The binder covers a surface of ribosome-binding factor A, from an unclassified Geminocystis, made up of two strands, the loop that joins them and the nearby N-terminal helix. One strand presents a pair of glutamates, while the loop offers exposed backbone for hydrogen bonds. All structures and outcomes here are computed by a structural model, so they are plausible predictions that no measurement has confirmed.

Target sequence: MANSRRVEKVSSLIKREISQMLISEIKDDRVGAGMVSITEVEMSGDLQHAKVFVSIYGTDSAKNETMEGLKACTAFVRKSLGKRISLRHTPEIRFVEDSSLEKGDNLINLINRITPKDNPLTEEE

Starting nanobody (VHH) sequence: EVQLVESGGGLVQAGESLRLSCAASGSIAGIWRRGWYRQPPGKQREGVAAIRNSGRTYYAESVKGRFAISKANAKNTVYLQMNSLRPEDTAVYYCKVRAVDGKYWGQGTQVTVSS

In silico complex, binder last:
Amino acid sequence: MANSRRVEKVSSLIKREISQMLISEIKDDRVGAGMVSITEVEMSGDLQHAKVFVSIYGTDSAKNETMEGLKACTAFVRKSLGKRISLRHTPEIRFVEDSSLEKGDNLINLINRITPKDNPLTEEE
Amino acid sequence: EVQLVESGGGLVQAGESLRLSCAASGSIAGIWRRGWYRQPPGKQREGVAAIRNSGRTYYAESVKGRFAISKANAKNTVYLQMNSLRPEDTAVYYCKVRAVDGKYWGQGTQVTVSS
């Protein structure tokens, strides 16, 4: 089980490397239909799974096309990530469109919408 | 068949503090998030706090500034520090884990805050 510092470092590393791949290495025309940025990478505690949240600027049709292109490139992205980072196991990658309403969890997403993420723990601990 | 076990509940007076703990009886692979939920008497269960593996925390507005969620990775344990308790914090508190294979819930621990 990875500690918080390692999880944060791995998340940041994956975010940076995949962002670079979006600019220079992913050649699927569907990915170019909208403007894509990586907003967040969430890691599972064992570092075996990564949710890569993306924000896509464009029409709804462009957003759908971009997501299909990203899904089609998942194997390529995972393979390239394995060459770029030094992890014992390259995590499974899943692209998820960033929605201001949800991040795949029901009650945690509700908490996020009601409660701002600013909290006293970051000031004291 | 992994079970989550809460501890640390009890009866306290308003303004006092309690610390809840949640431990798993075994290993859970692929944990996304850990959290605390509560069910006040006669009401629906509601979210209280959550913590991601990165250490980032989230709170319901009603507890923000009074409650603090934390984790101890070496012990595979999640905590809820509850300060400045109020009678409206009276509830059964549940631990929840969201993992790749689904959700895990504890059986709950009673917290009662008298005025």

Residues are numbered sequentially along each chain, without an antibody numbering scheme. Mutations are always in the binder, and each variant is compared with the parent sequence, meaning the best design up to that point.

G30K places a long, charged side chain in CDR1, where the glycine backbone hydrogen-bonds to target D46. Predicted binding is much weaker, and the model finds no reliable placement for the binder. There is probably little room for a side chain so close to the target loop.

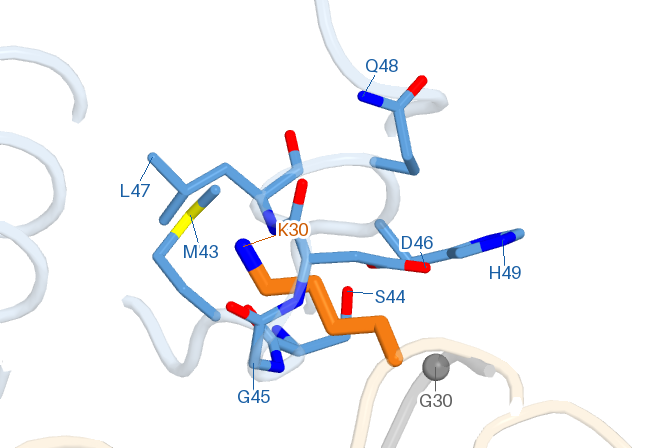
G30K overlaid on the parent pose, with the old residue in gray, the new one in orange and target residues M43 to H49 in blue. These views use one predicted model apiece and draw its polar contacts as dashes; the discussion ignores those that don't recur across predictions.

N53R/R98K alters CDR2 and CDR3. Binder N53 hydrogen-bonds to target S4 and the M43 backbone and lies against V7 and G45, whereas binder R98 has no lasting contact. The variant has weaker predicted binding and an uncertain pose. Arginine may be too long to reproduce the asparagine's contacts, although the two mutations are not separated.

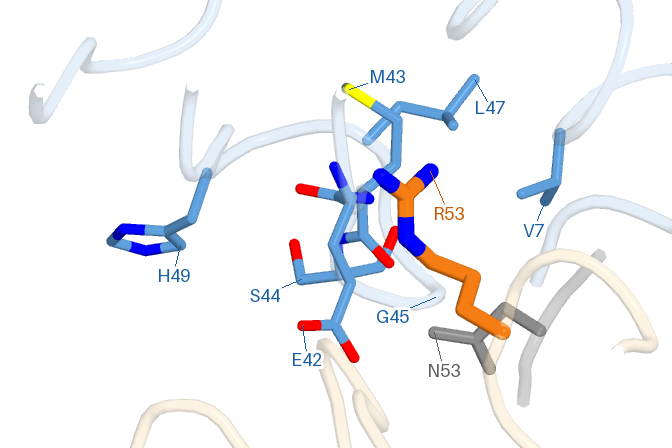
N53R overlaid on the parent pose near target V7, M43 and G45.

N53I/V100W replaces the same asparagine along with binder V100, which rests against target H49. Predicted binding becomes far weaker, with no dependable pose. Isoleucine cannot make a side-chain hydrogen bond and tryptophan may crowd the histidine, so either could be responsible.

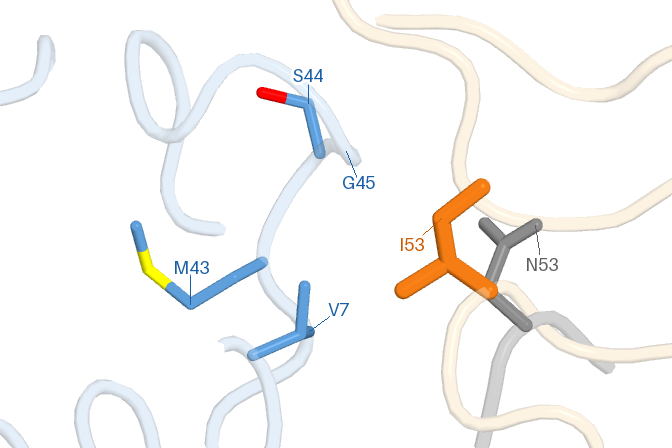
N53I beside target V7, M43, S44 and G45.

W32F/R33M changes adjacent CDR1 residues. Binder W32 spreads over target E42, M43, S44, H49, A50 and K51, and binder R33 forms a salt bridge with target E42 while sitting near the like-charged K51. The result is weaker predicted binding and an unresolved interface. The smaller ring, the lost charge or both may contribute.

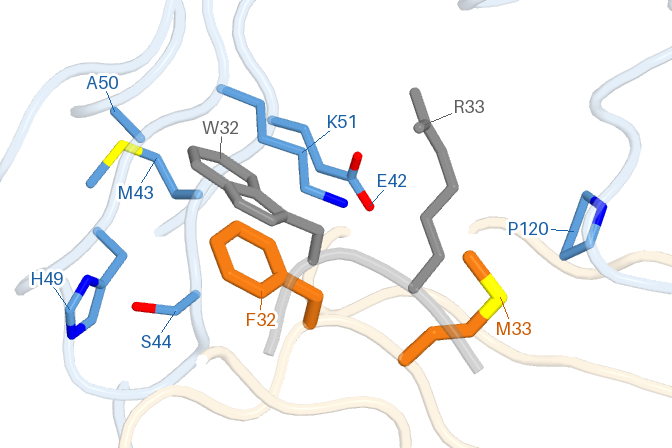
W32F/R33M with target E42 to S44 and H49 to K51.

G55W puts the largest side chain at a CDR2 glycine that only grazes target S4. Binding is predicted to be much weaker, and the binder cannot be placed with confidence. The indole may collide with the target helix, or the CDR2 turn may need glycine's flexibility.

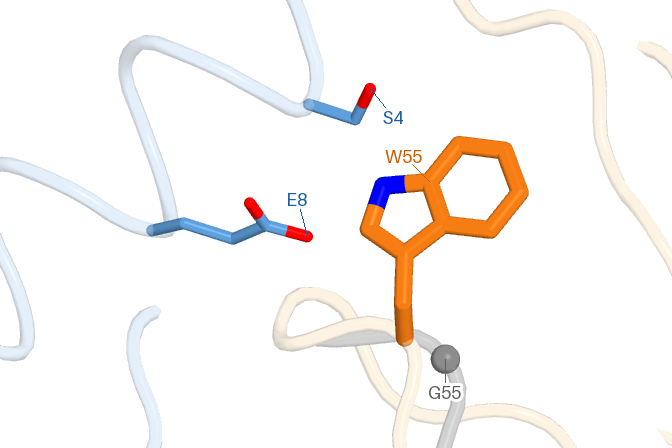
G55W near target S4 and E8.

I31P/Y59S replaces an isoleucine that shares a backbone-to-backbone hydrogen bond with target G45 and a tyrosine in marginal contact with target L121. Predicted binding is far weaker, and no clear pose emerges. Proline lacks an amide hydrogen and restricts the backbone, which could disrupt the pairing with the target loop, but Y59S may also matter.

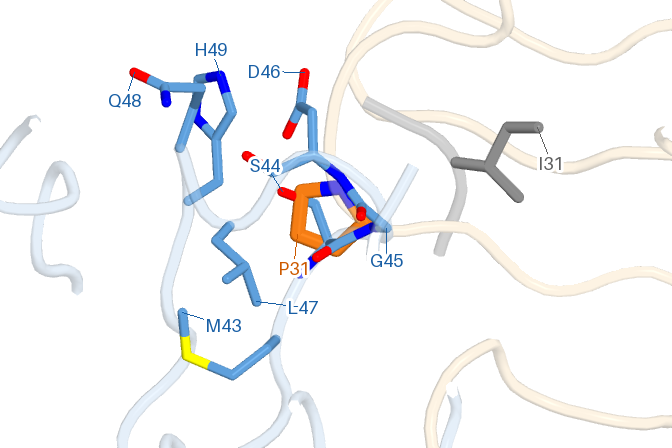
I31P overlaid on the parent pose near target S44, G45 and D46.

A29F/W32Y enlarges an alanine that brushes target D46 and exchanges the tryptophan lying across the target strands. The pair gives much weaker predicted binding without a trustworthy pose. Phenylalanine might crowd the loop, or the tyrosine hydroxyl might be buried without a partner.

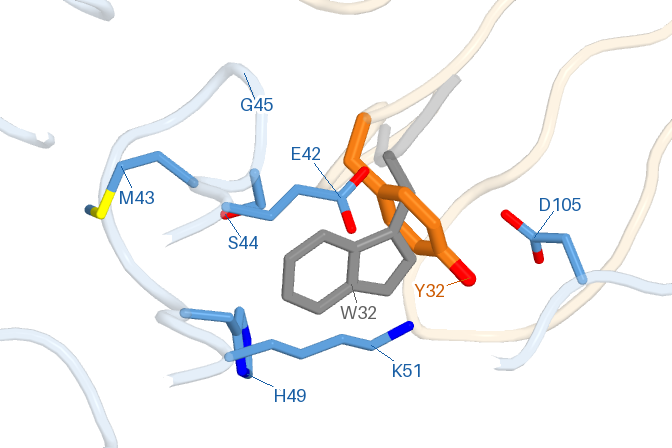
W32Y overlaid on the parent pose near target E42, S44, H49 and K51.

N53R/G55L changes the asparagine bonded to target S4 and M43, together with the glycine beside target S4. Predicted binding is much weaker and the placement is uncertain. The loss is greater than for N53R/R98K, which, like G55W, suggests that binder position 55 tolerates bulk poorly.

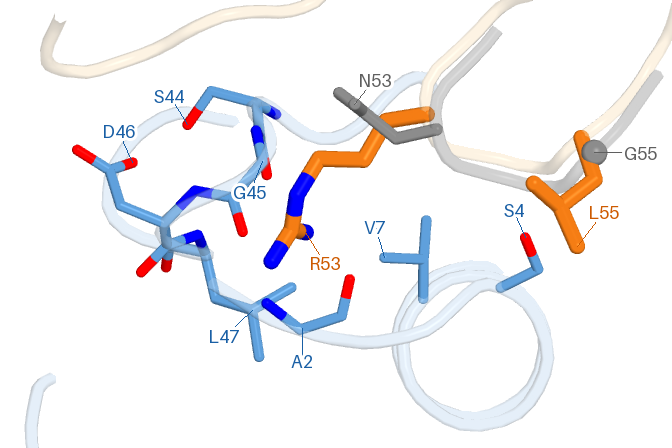
N53R/G55L overlaid on the parent pose near target S4, V7 and G45.

R33K/A50F shortens the arginine paired with target E42 and enlarges binder A50, which has no consistent contact. Predicted binding is essentially unchanged, and the parent sequence is retained. The binder shifts, and neither new residue holds a steady contact. The salt bridge from position 33 thus appears dispensable, at least in this combination.

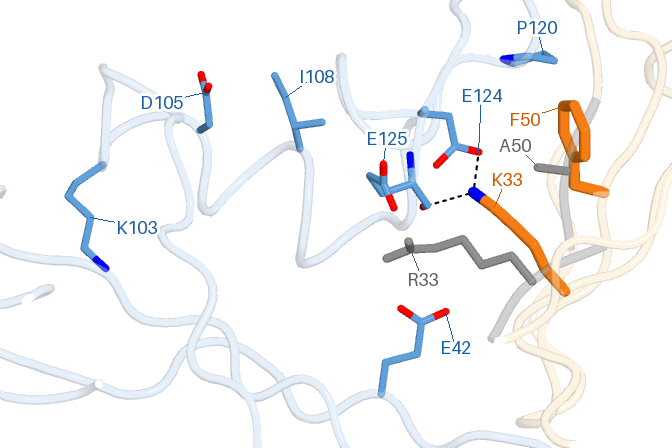
R33K/A50F with target residues including E42, K103 and D105.

R52Q neutralizes a CDR2 arginine that forms salt bridges with target E40 and E42 and lies near target K103. This single mutation makes predicted binding far weaker and leaves the pose undefined. Pairing with the glutamates probably outweighs any repulsion from the lysine, and neutral glutamine cannot supply that attraction.

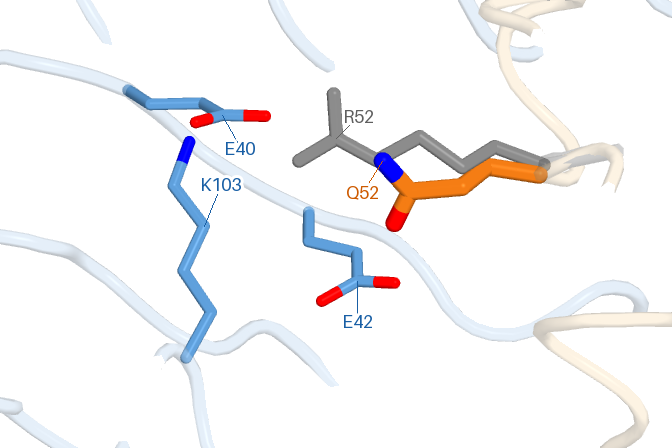
R52Q overlaid on the parent pose near target E40, E42 and K103.

A29P introduces proline at the CDR1 alanine that lightly touches target D46. Predicted binding is stronger, and this variant becomes the parent sequence. The proline makes the same slight contact, so contacts do not explain the gain. It may hold CDR1 in a shape suited to the neighboring backbone hydrogen bonds.

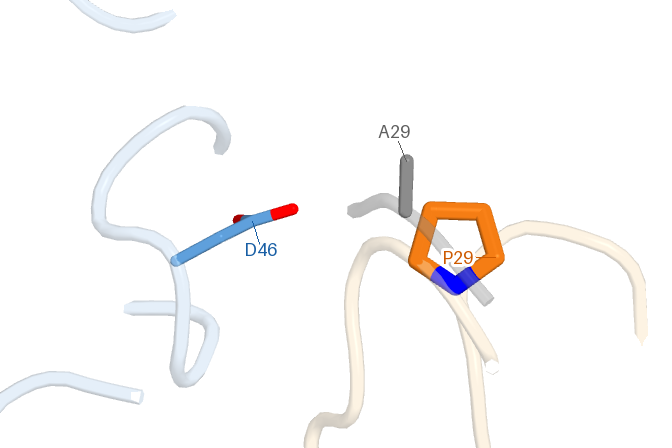
A29P beside target D46.

N53H/S54L replaces the asparagine bonded to target S4 and M43 and a serine that skims target S4, V7 and E8. Against the new parent sequence, predicted binding is much weaker, with no reliable pose. Two larger side chains may not fit beside the helix, though their separate effects are unknown.

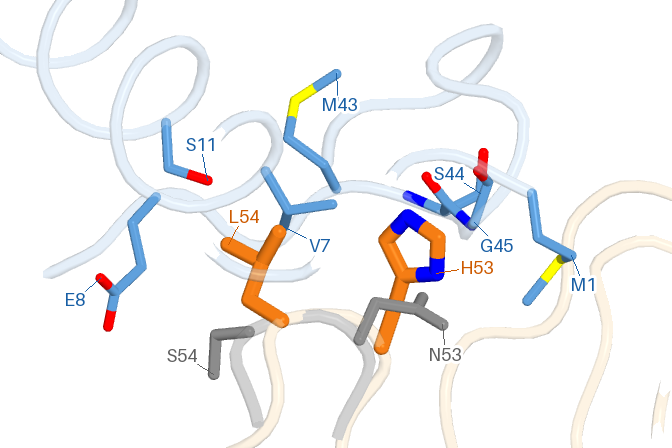
N53H/S54L overlaid on the parent pose near target V7, E8 and M43.

W32F, now made alone, reduces the ring that covers target E42 to S44 and H49 to K51. Predicted binding is far weaker, and the model does not settle on a complex. In this background, the interface seems to depend on the broader tryptophan surface.

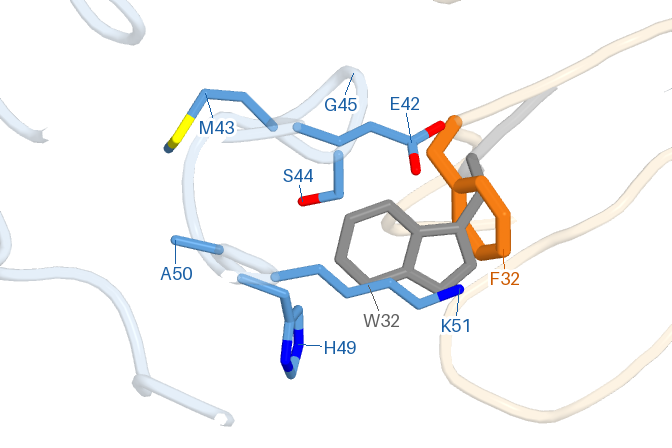
W32F overlaid on the parent pose near target E42 to G45 and H49 to K51.

K96R/R98K swaps two basic CDR3 residues facing the target's acidic C-terminal tail. In the current parent sequence, binder K96 just reaches target E123 and E125, and binder R98 forms a salt bridge with E123. The swap yields stronger predicted binding and is carried forward. Binder K98 keeps the salt bridge, R96 grazes target P120, and binder Y58 loses its packing against target L121. These contacts do not account for the gain, although the exchanged side chains may suit the tail's geometry better.

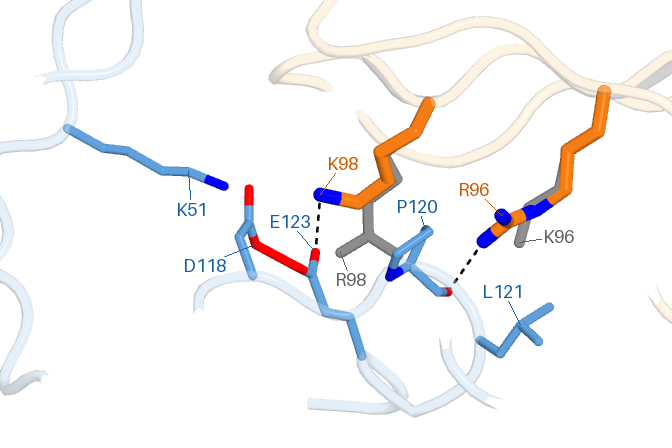
K96R/R98K near target K51, P120 and E123, with the earlier binder overlaid on the new pose.

W32F/Y58V combines the smaller ring over the target strands with replacement of a CDR2 tyrosine that now has no stable contact. Predicted binding is stronger, and both mutations enter the parent sequence. The pose shifts, and binder F32 retains all the tryptophan's partners except target A50. Binder R33 no longer rests on target P120, and binder G55 loses a backbone hydrogen bond to target S4. Since W32F alone was strongly unfavorable earlier, its acceptance probably depends on Y58V, the CDR3 swap or both.

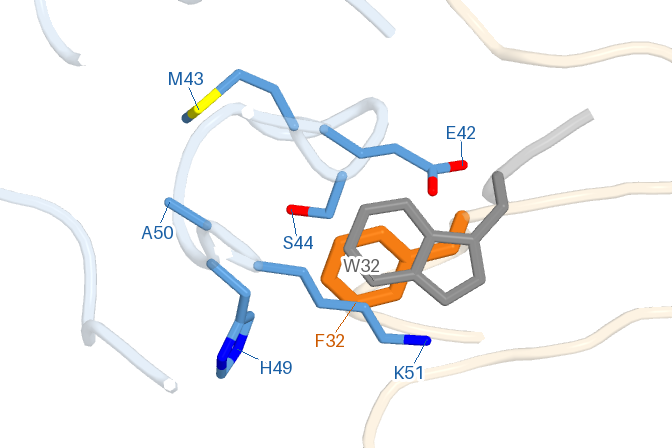
W32F with target E42 to S44 and H49 to K51.

F32K/Y59D introduces charges at the phenylalanine covering the target strands and at a tyrosine that now lacks a steady contact. Much weaker predicted binding follows, with no well-defined pose. Lysine would give up the flat packing surface and bring a positive charge near target K51, although the aspartate cannot be excluded as a cause.

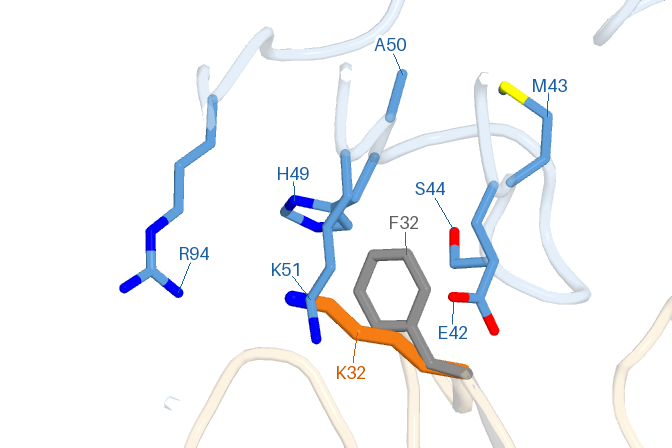
F32K overlaid on the parent pose near target E42, H49 and K51.

G30A adds a methyl group to the glycine whose backbone bonds to target D46. Predicted binding is far weaker. The alanine lies against target H49 and no longer makes that hydrogen bond, while binder R52 regains a salt bridge to target E42 and binder S54 loses its packing on target E8. Together with G30K, this suggests that even a small side chain disturbs the close backbone fit to the loop.

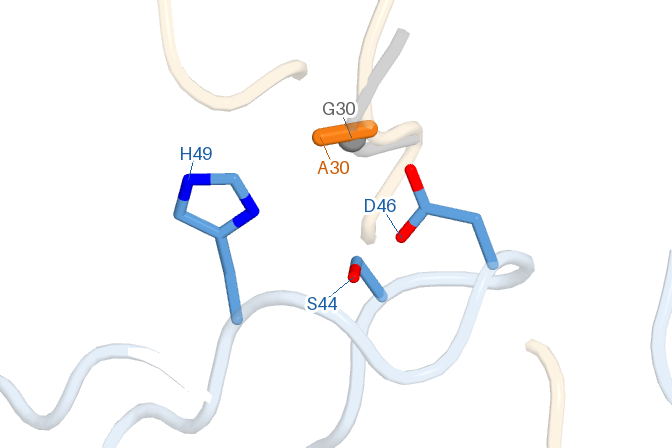
G30A beside target S44, D46 and H49.

F32L/V100T replaces the ring on the target strands with an aliphatic group and makes the valine against target H49 more polar. The model predicts much weaker binding and gives no firm placement. Both parent residues touch that histidine, so either mutation could erode the nonpolar packing around it.

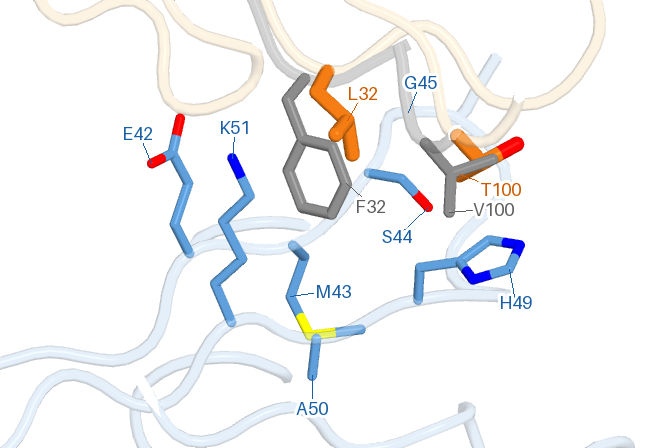
F32L/V100T overlaid on the parent pose near target S44, H49 and K51.

S54T adds a methyl group to the serine resting on target E8. Predicted binding stays about the same, and the mutation is not kept. The threonine lightly contacts target S4, V7 and E8, and binder K103 loses its packing against target E123. A slightly larger residue that retains the hydroxyl seems to be tolerated here.

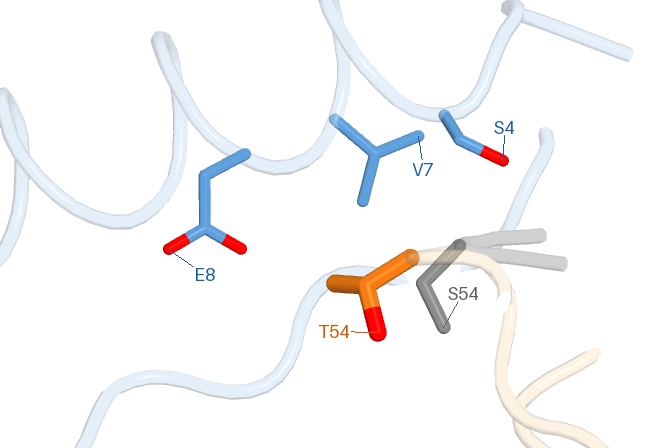
S54T beside target S4, V7 and E8.

The best design overall carries A29P/W32F/Y58V/K96R/R98K. Its predicted binding is much stronger than that of the starting nanobody, and its interface is modelled with confidence.

Final sequence: EVQLVESGGGLVQAGESLRLSCAASGSIPGIFRRGWYRQPPGKQREGVAAIRNSGRTVYAESVKGRFAISKANAKNTVYLQMNSLRPEDTAVYYCRVKAVDGKYWGQGTQVTVSS

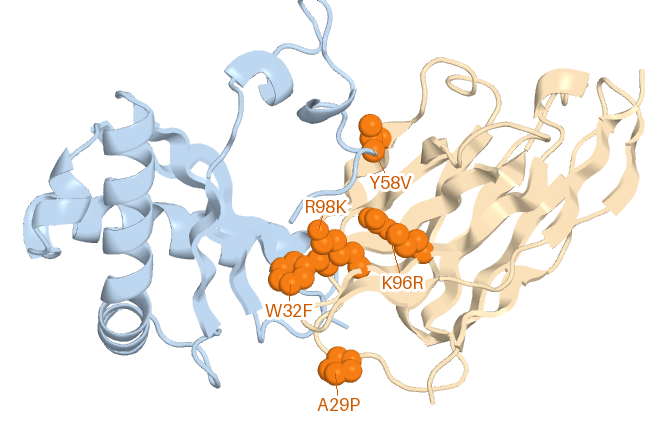
The final complex, with the target in pale blue, the binder in pale orange and side chains that differ from the start as orange spheres.

The predictions favor a binder whose CDR1 backbone lies closely along the target loop, with G30 and I31 hydrogen-bonded to target D46 and G45, and with proline at position 29. Binder position 32 calls for an aromatic ring across the two strands, either tryptophan or, alongside the other final mutations, phenylalanine. Nonpolar V100 sits next to it on target H49. Beside the helix, compact CDR2 residues are preferred: N53 to link target S4 and M43, serine or threonine at 54, and glycine at 55. The evidence for binder I31, N53 and V100 is less direct, because each is changed only in combination.

The predictions also favor positive charge opposite both acidic patches. Binder R52 and R56 pair with target E40, and the apparently more replaceable R33 pairs with target E42, while binder R96, K98 and K103 gather around target E123 in the tail. The changes to avoid are adding a side chain at position 30, neutralizing position 52 and adding bulk at 55, and probably also placing proline at 31, a nonaromatic residue at 32, or a larger or nonpolar residue at 53.